# Substitutions in a minibinder against a DUF4224 protein

The target was a DUF4224 domain-containing protein from Achromobacter, and the sequence used may represent a single domain of it.

Target sequence: MDDPILSDAALKRLTGYTKAAAQQRVLNEYGIPYRVVRKHTIVLVTHVTAWVEGREVPRHSAPNLSAVT

Starting sequence of the 93-residue minibinder: SFEKILTEGDVWVLFQIGVNIRKLFAARGVSEKTVREVLRNFVKAFRVSGDKDAFRRTVRKIRKIAKDNGVSDIIKPHLNFVKYFFGYDDLSD

Predicted starting complex, target first:
Amino acid sequence: MDDPILSDAALKRLTGYTKAAAQQRVLNEYGIPYRVVRKHTIVLVTHVTAWVEGREVPRHSAPNLSAVT
Amino acid sequence: SFEKILTEGDVWVLFQIGVNIRKLFAARGVSEKTVREVLRNFVKAFRVSGDKDAFRRTVRKIRKIAKDNGVSDIIKPHLNFVKYFFGYDDLSD
């Protein structure tokens, strides 16, 4: 993705709030995943576009750990 | 067709379209499958917005889906805004 994390300004615009707790309530309402890092709300751009499309949103940018036996 | 990298402005507009279309189509009893199809084509329209012909084809597809489901009145202002947003105000579609 060309912009993996929404900027603070973009997150404020998207949620309508500056305070992290209020932002999280909006994200929870829509079911968009987020993380809290140093009291800031972090949202991946790809999770927003996946939500728009109605696709299952990846919960983490987990490494591809193919089962190897 | 070449797909562009979405800007934060694109993402914000798509988010608003997503909220509106879900709410308004649900009120009309339009299926979730159709809602997803429409919204996937809105995302595609943004991704192909640098290619006028691909954009036009995608807008026509959205318009047809809406017509077939009796929601042209809801779709028209959203498509008009998207055309304006990308500078395609006078695009025939």

The site centred on a hydrophobic patch formed by target L14, Y30, I32, V45, V48, W51 and V52. Target A10, R13 and the N-terminal loop lay along one edge, and E53, G54 and R55 along another. The binder faced this surface with helices 1 and 2.

All structures and binding effects described here are computed estimates that only experiments could confirm. Each trial was compared with the parent sequence, meaning the best design up to that point.

## Around target W51 and V52

Trial 1 made the substitution R22I in helix 1. Binder R22 had packed against target W51 and hydrogen-bonded to the backbone of W51 and V52. In the prediction, the change seemed to hurt. No reliable binding arrangement emerged, perhaps because isoleucine has neither the reach of arginine nor its side-chain hydrogen-bond donors.

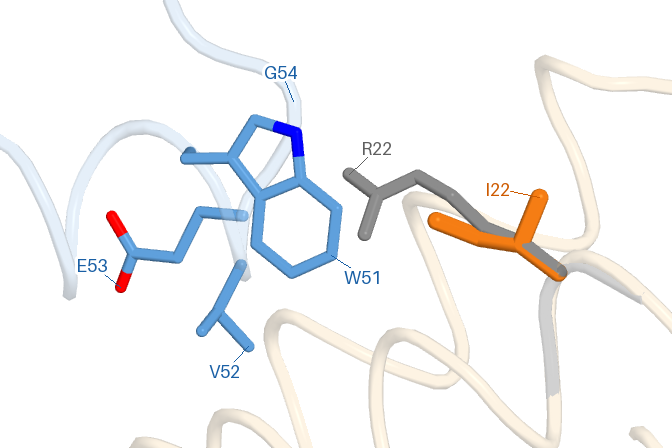
R22I laid onto the parent's pose near target W51 and V52, with the old side chain gray, the new one orange and target residues blue. The close-ups each come from a single predicted structure, whose polar contacts are dashed; only those that persist from model to model count as bonds in the text.

Trial 2 combined R36M and L39M in helix 2, where R36 had rested on target G54 and L39 on target V52. The substitutions reduced predicted affinity for the target. The binder could not be placed with confidence. Flexible methionines may have fitted this edge less well, but neither was tested alone.

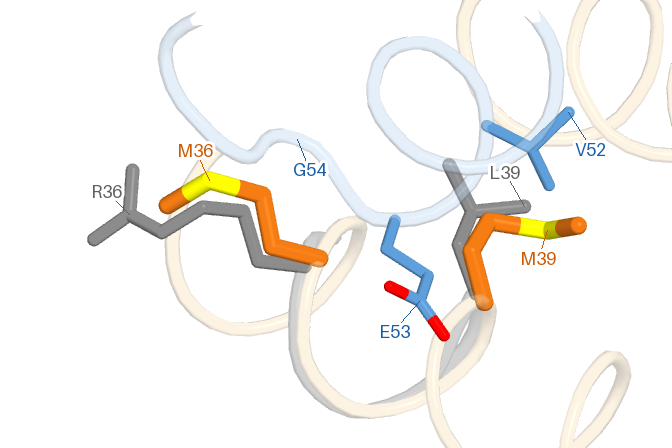
R36M and L39M beside target V52, E53 and G54.

## The start of helix 1 and the loop before it

Trial 3 paired G9D with V11A. Binder G9 had only grazed target R13, while V11 had packed against target V48. With this pair, the binder ended up binding far better in the model, and the variant became the parent sequence.

D9 formed a salt bridge with target R13, and A11 touched target V45 as well as V48. Binder I5 also met target P4. Meanwhile, binder W12 lost its hydrogen bond to the target R13 backbone, and binder F15 and V19 lost contact with target V48 and Y30, respectively. Charge pairing and closer seating over a smaller side chain are both plausible explanations, and the trial could not separate them.

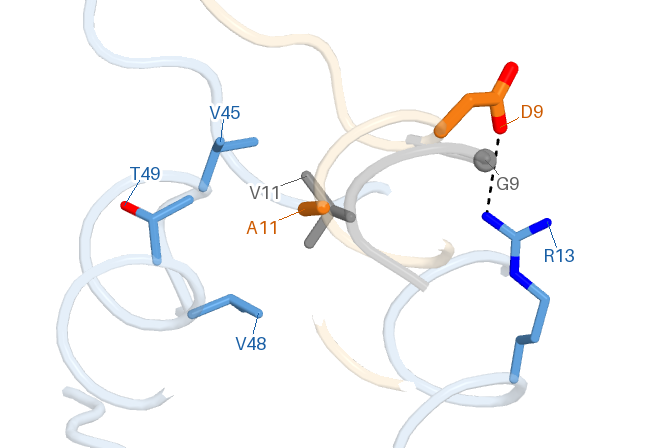
G9D and V11A with target R13, V45, V48 and T49.

Trial 4 introduced I5P and V35T. Binder I5, in the loop, had leaned on target P4, whereas V35 in helix 2 had no lasting contact with the target. Upon these substitutions, the complex was predicted to form about as readily, so the parent sequence stayed. P5 only brushed target M1, T35 remained out of contact, and binder L6 picked up target T49. One small contact may have replaced another.

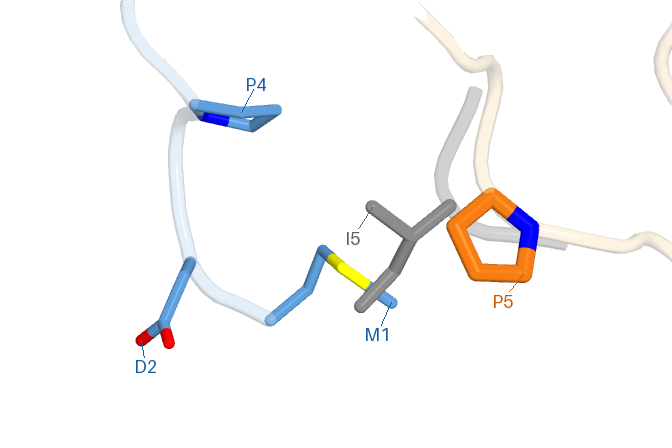
I5P near target M1, D2 and P4.

Trial 5 tested E8S. Binder E8 had hydrogen-bonded to both the side chain and backbone of target S7 and packed against target A10. The change seemed to hurt computed binding. S8 bonded to the backbone of target I5 and S7 and touched target L6, but no longer reached A10 or the S7 side chain. Binder L6 and V19 gained packing, while binder R40 came close to the similarly charged target R55. In this sequence, the new contacts apparently did not make up for the old ones.

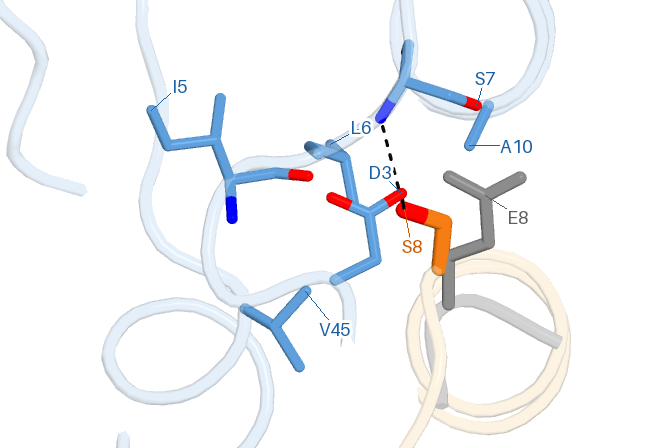
E8S among target D3, I5, L6, S7 and A10.

Trial 6 again replaced E8, the partner of target S7 and A10, with serine, and added N20S at a helix 1 position with no consistent target contact. The substitutions lowered predicted affinity. S8 made much the same bonds as in trial 5, and S20 stayed clear of the target. Extra packing by binder L6, F15 and V19 did not rescue the design, and E8S was the likelier cause, having done harm alone.

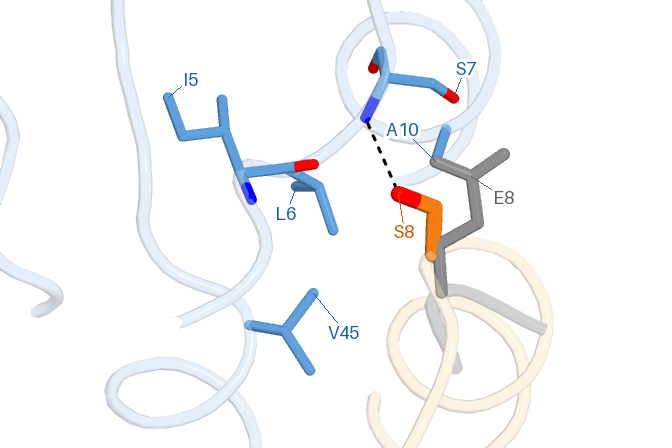
E8S with target I5, L6, S7 and A10.

## Along helix 1 and its leading loop

Trial 7 made L14G at a binder leucine that only lightly touched target T49 and V52. The binder ended up binding far worse in the prediction. It had no dependable pose, a result that such faint contacts hardly explain. Glycine favors helices poorly and removes the side chain entirely, so it may have undermined the binder's own fold.

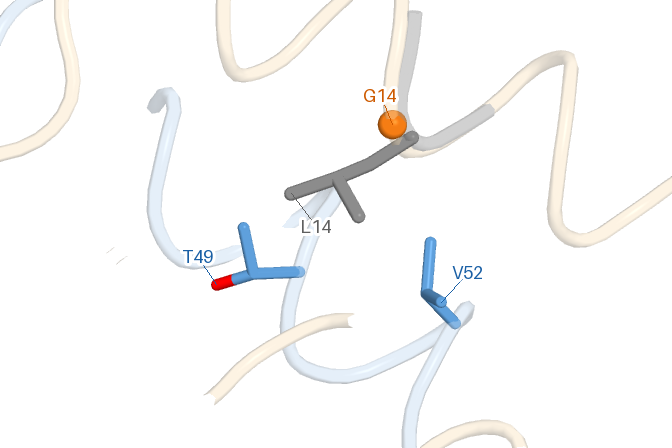
L14G laid onto the parent's pose beside target T49 and V52.

Trial 8 tested I5P alone, replacing the isoleucine that lay against target P4. Upon I5P, the modelled complex formed about as readily, and the parent sequence was retained. P5 held no regular contact, and binder L6 again reached target T49. The loop appeared to tolerate proline, with the contact at P4 being dispensable.

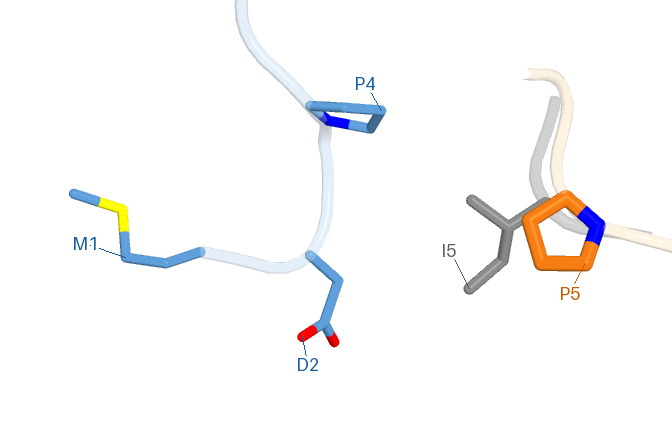
I5P opposite target M1, D2 and P4.

Trial 9 combined G18E and R22V. Binder G18 had skimmed target W51, and R22 had packed on that residue while bonding to the backbone of W51 and V52. The change seemed to hurt predicted binding severely. No credible pose was found. Valine, like isoleucine, could not supply arginine's hydrogen bonds, and glutamate may have crowded the tryptophan, although their separate effects were unknown.

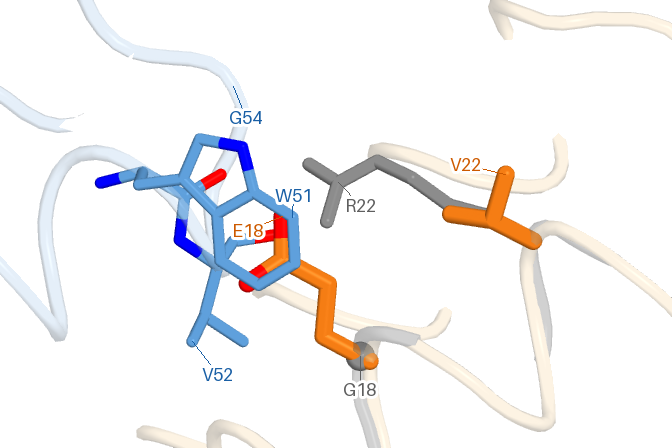
G18E and R22V laid onto the parent's pose near target W51, V52 and G54.

Trial 10 made E8D, shortening the acidic side chain that engaged target S7 and A10. The substitution reduced computed affinity. D8 kept the same hydrogen bonds and the A10 contact and added target L6, while binder L6 and F15 gained packing. The contacts did not account for the decline, though aspartate's weaker preference for helices might have contributed.

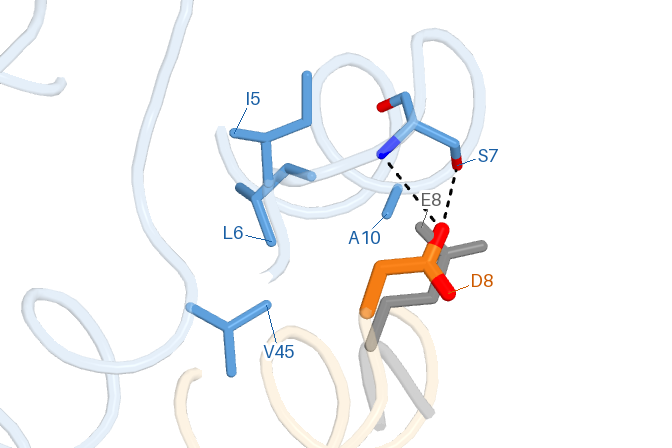
E8D with target L6, S7 and A10.

Trial 11 joined I5P to W12A. Binder I5 had touched target P4, and W12 had lain across target R13 and L14. With both substitutions, the binder was predicted to bind better, and this variant became the parent sequence.

A12 still packed against target R13 and L14, while P5 had no stable partner. Binder E8 added packing on target L6 and S7, and binder L6 met target T49. Because I5P alone had been neutral, W12A probably supplied the gain, perhaps by letting the helix settle closer.

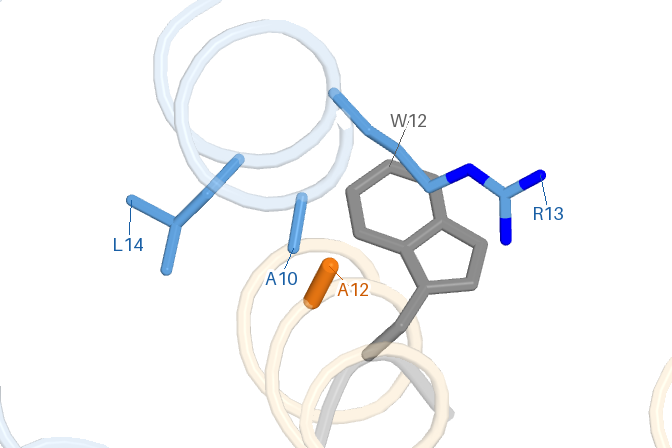
W12A facing target A10, R13 and L14.

## The hydrophobic patch and its rim

Trial 12 made V43I in helix 2, where valine had packed against target V52 and E53. Upon V43I, the complex formed far less readily in the model. I43 touched the same residues, and binder R40 even moved away from target R55, which it had approached in the parent sequence. The contacts offered no explanation, but the extra carbon may have overfilled a tight space.

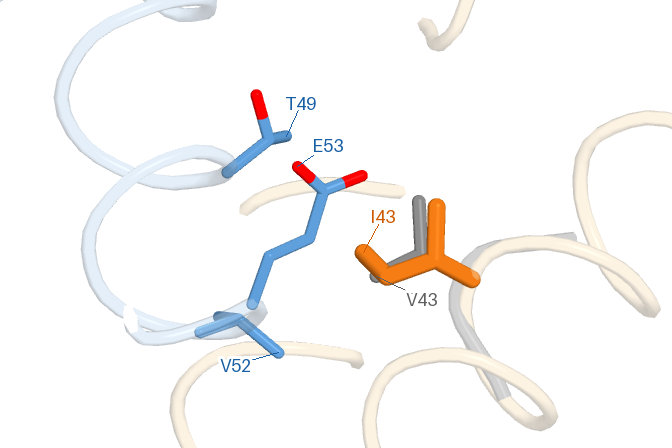
V43I against target T49, V52 and E53.

Trial 13 paired D9A with R22Y. By then, binder D9 made only glancing contact with target A10 and R13, while R22 still held target W51 and V52. The change seemed to do great harm to predicted binding.

Neither new residue engaged the target consistently. Binder A11 lost target V45, and binder R40 lost its bond to the target E53 backbone. Binder R36 now bonded to the target W51 backbone, and binder R47 replaced R40 near target R55. Losing R22 was the likelier cause, given trial 1, but D9A could have contributed.

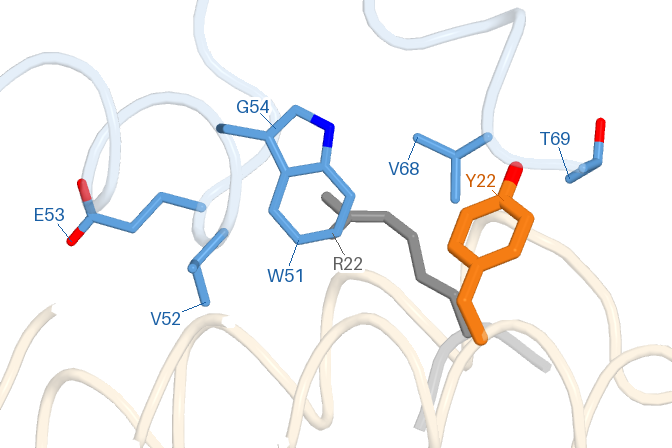
R22Y near target W51, V52, E53 and G54.

Trial 14 introduced F15H and F85Y. Binder F15 had nestled among target L14, Y30, I32, V48 and W51, while F85 in helix 4 had no persistent target contact. The substitutions sharply reduced predicted affinity. The model found no convincing placement. A smaller, polar ring probably suited this hydrophobic pocket poorly, though F85Y might also have disturbed the fold.

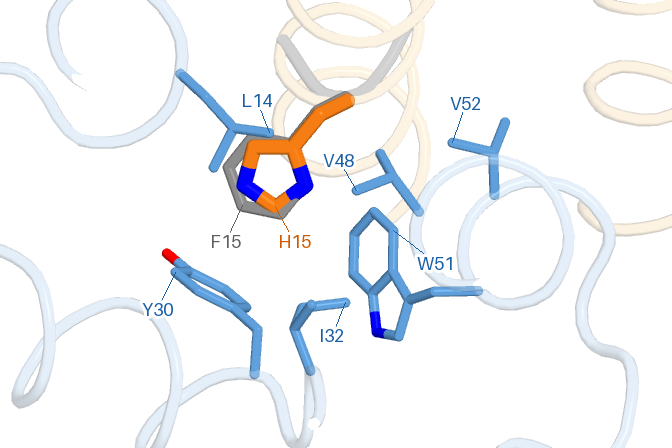
F15H laid onto the parent's pose among target L14, Y30, I32, V48 and W51.

Trial 15 combined F15L, at the same pocket, with R40H. Binder R40 had packed on target E53 and bonded to its backbone, close to the positive charge of target R55. The binder ended up binding far worse in the calculation. Its pose was again uncertain. Leucine may have underfilled the pocket, or histidine may have fallen short of E53.

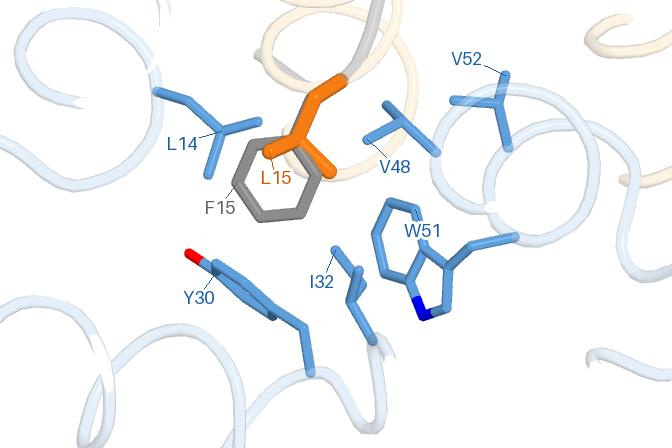
F15L among target L14, Y30, I32, V48 and W51.

## The target's N-terminal loop

Trial 16 made E8S in the parent sequence that now carried P5 and A12. Here, binder E8 had packed against target L6, S7 and A10 and hydrogen-bonded to S7. Upon E8S, the complex was predicted to form more readily, and the substitution was kept.

S8 bonded to the backbone of target I5 and S7 as before, but now also bonded to target D3 through both its side chain and backbone. Binder L6 left target T49 to pack and hydrogen-bond with target D2, and binder P5 settled on target M1. I5P, W12A or both may have enabled this pairing of loops, which would explain why the same serine had earlier been unfavorable.

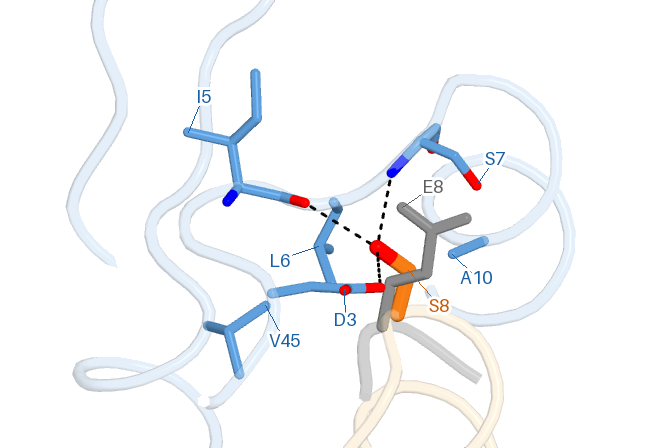
E8S with target D3, I5, L6 and S7.

## What this target wants from a binder

The best design came from trial 16 and carried I5P, E8S, G9D, V11A and W12A. It was predicted to bind far better than the starting design, with a confidently modelled interface.

Final sequence: SFEKPLTSDDAAVLFQIGVNIRKLFAARGVSEKTVREVLRNFVKAFRVSGDKDAFRRTVRKIRKIAKDNGVSDIIKPHLNFVKYFFGYDDLSD

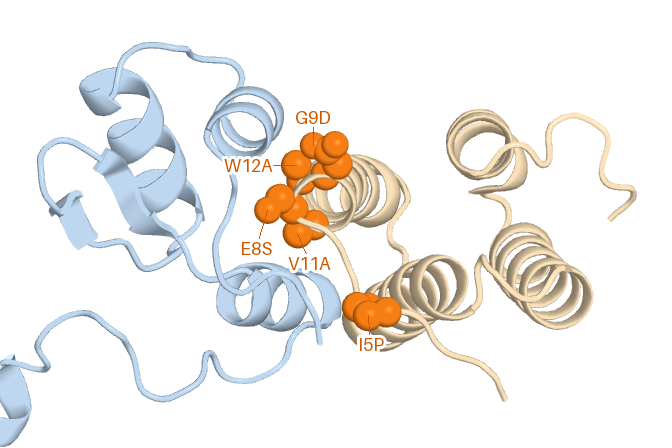
The whole final complex, with the target pale blue, the binder pale orange and side chains that differ from the start as orange spheres.

The predictions favored a phenylalanine at binder position 15 in the hydrophobic pocket and an arginine at 22 reaching the backbone of target W51 and V52. Binder L14, V19, L39 and V43 supplied the surrounding nonpolar packing, with R36 and R40 along the rim and R47 forming a salt bridge to target D2.

Near the start of helix 1, they favored small side chains: alanine at 12, alanine at 11 introduced together with aspartate at 9, and serine at 8 once P5 and A12 were present. The D9 salt bridge did not persist, so its value remained uncertain.

The predictions argued against glycine at binder position 14, aspartate at 8 and extra bulk at 43. Every variant that replaced R22 or F15 also fared worse, although only R22I was tested alone.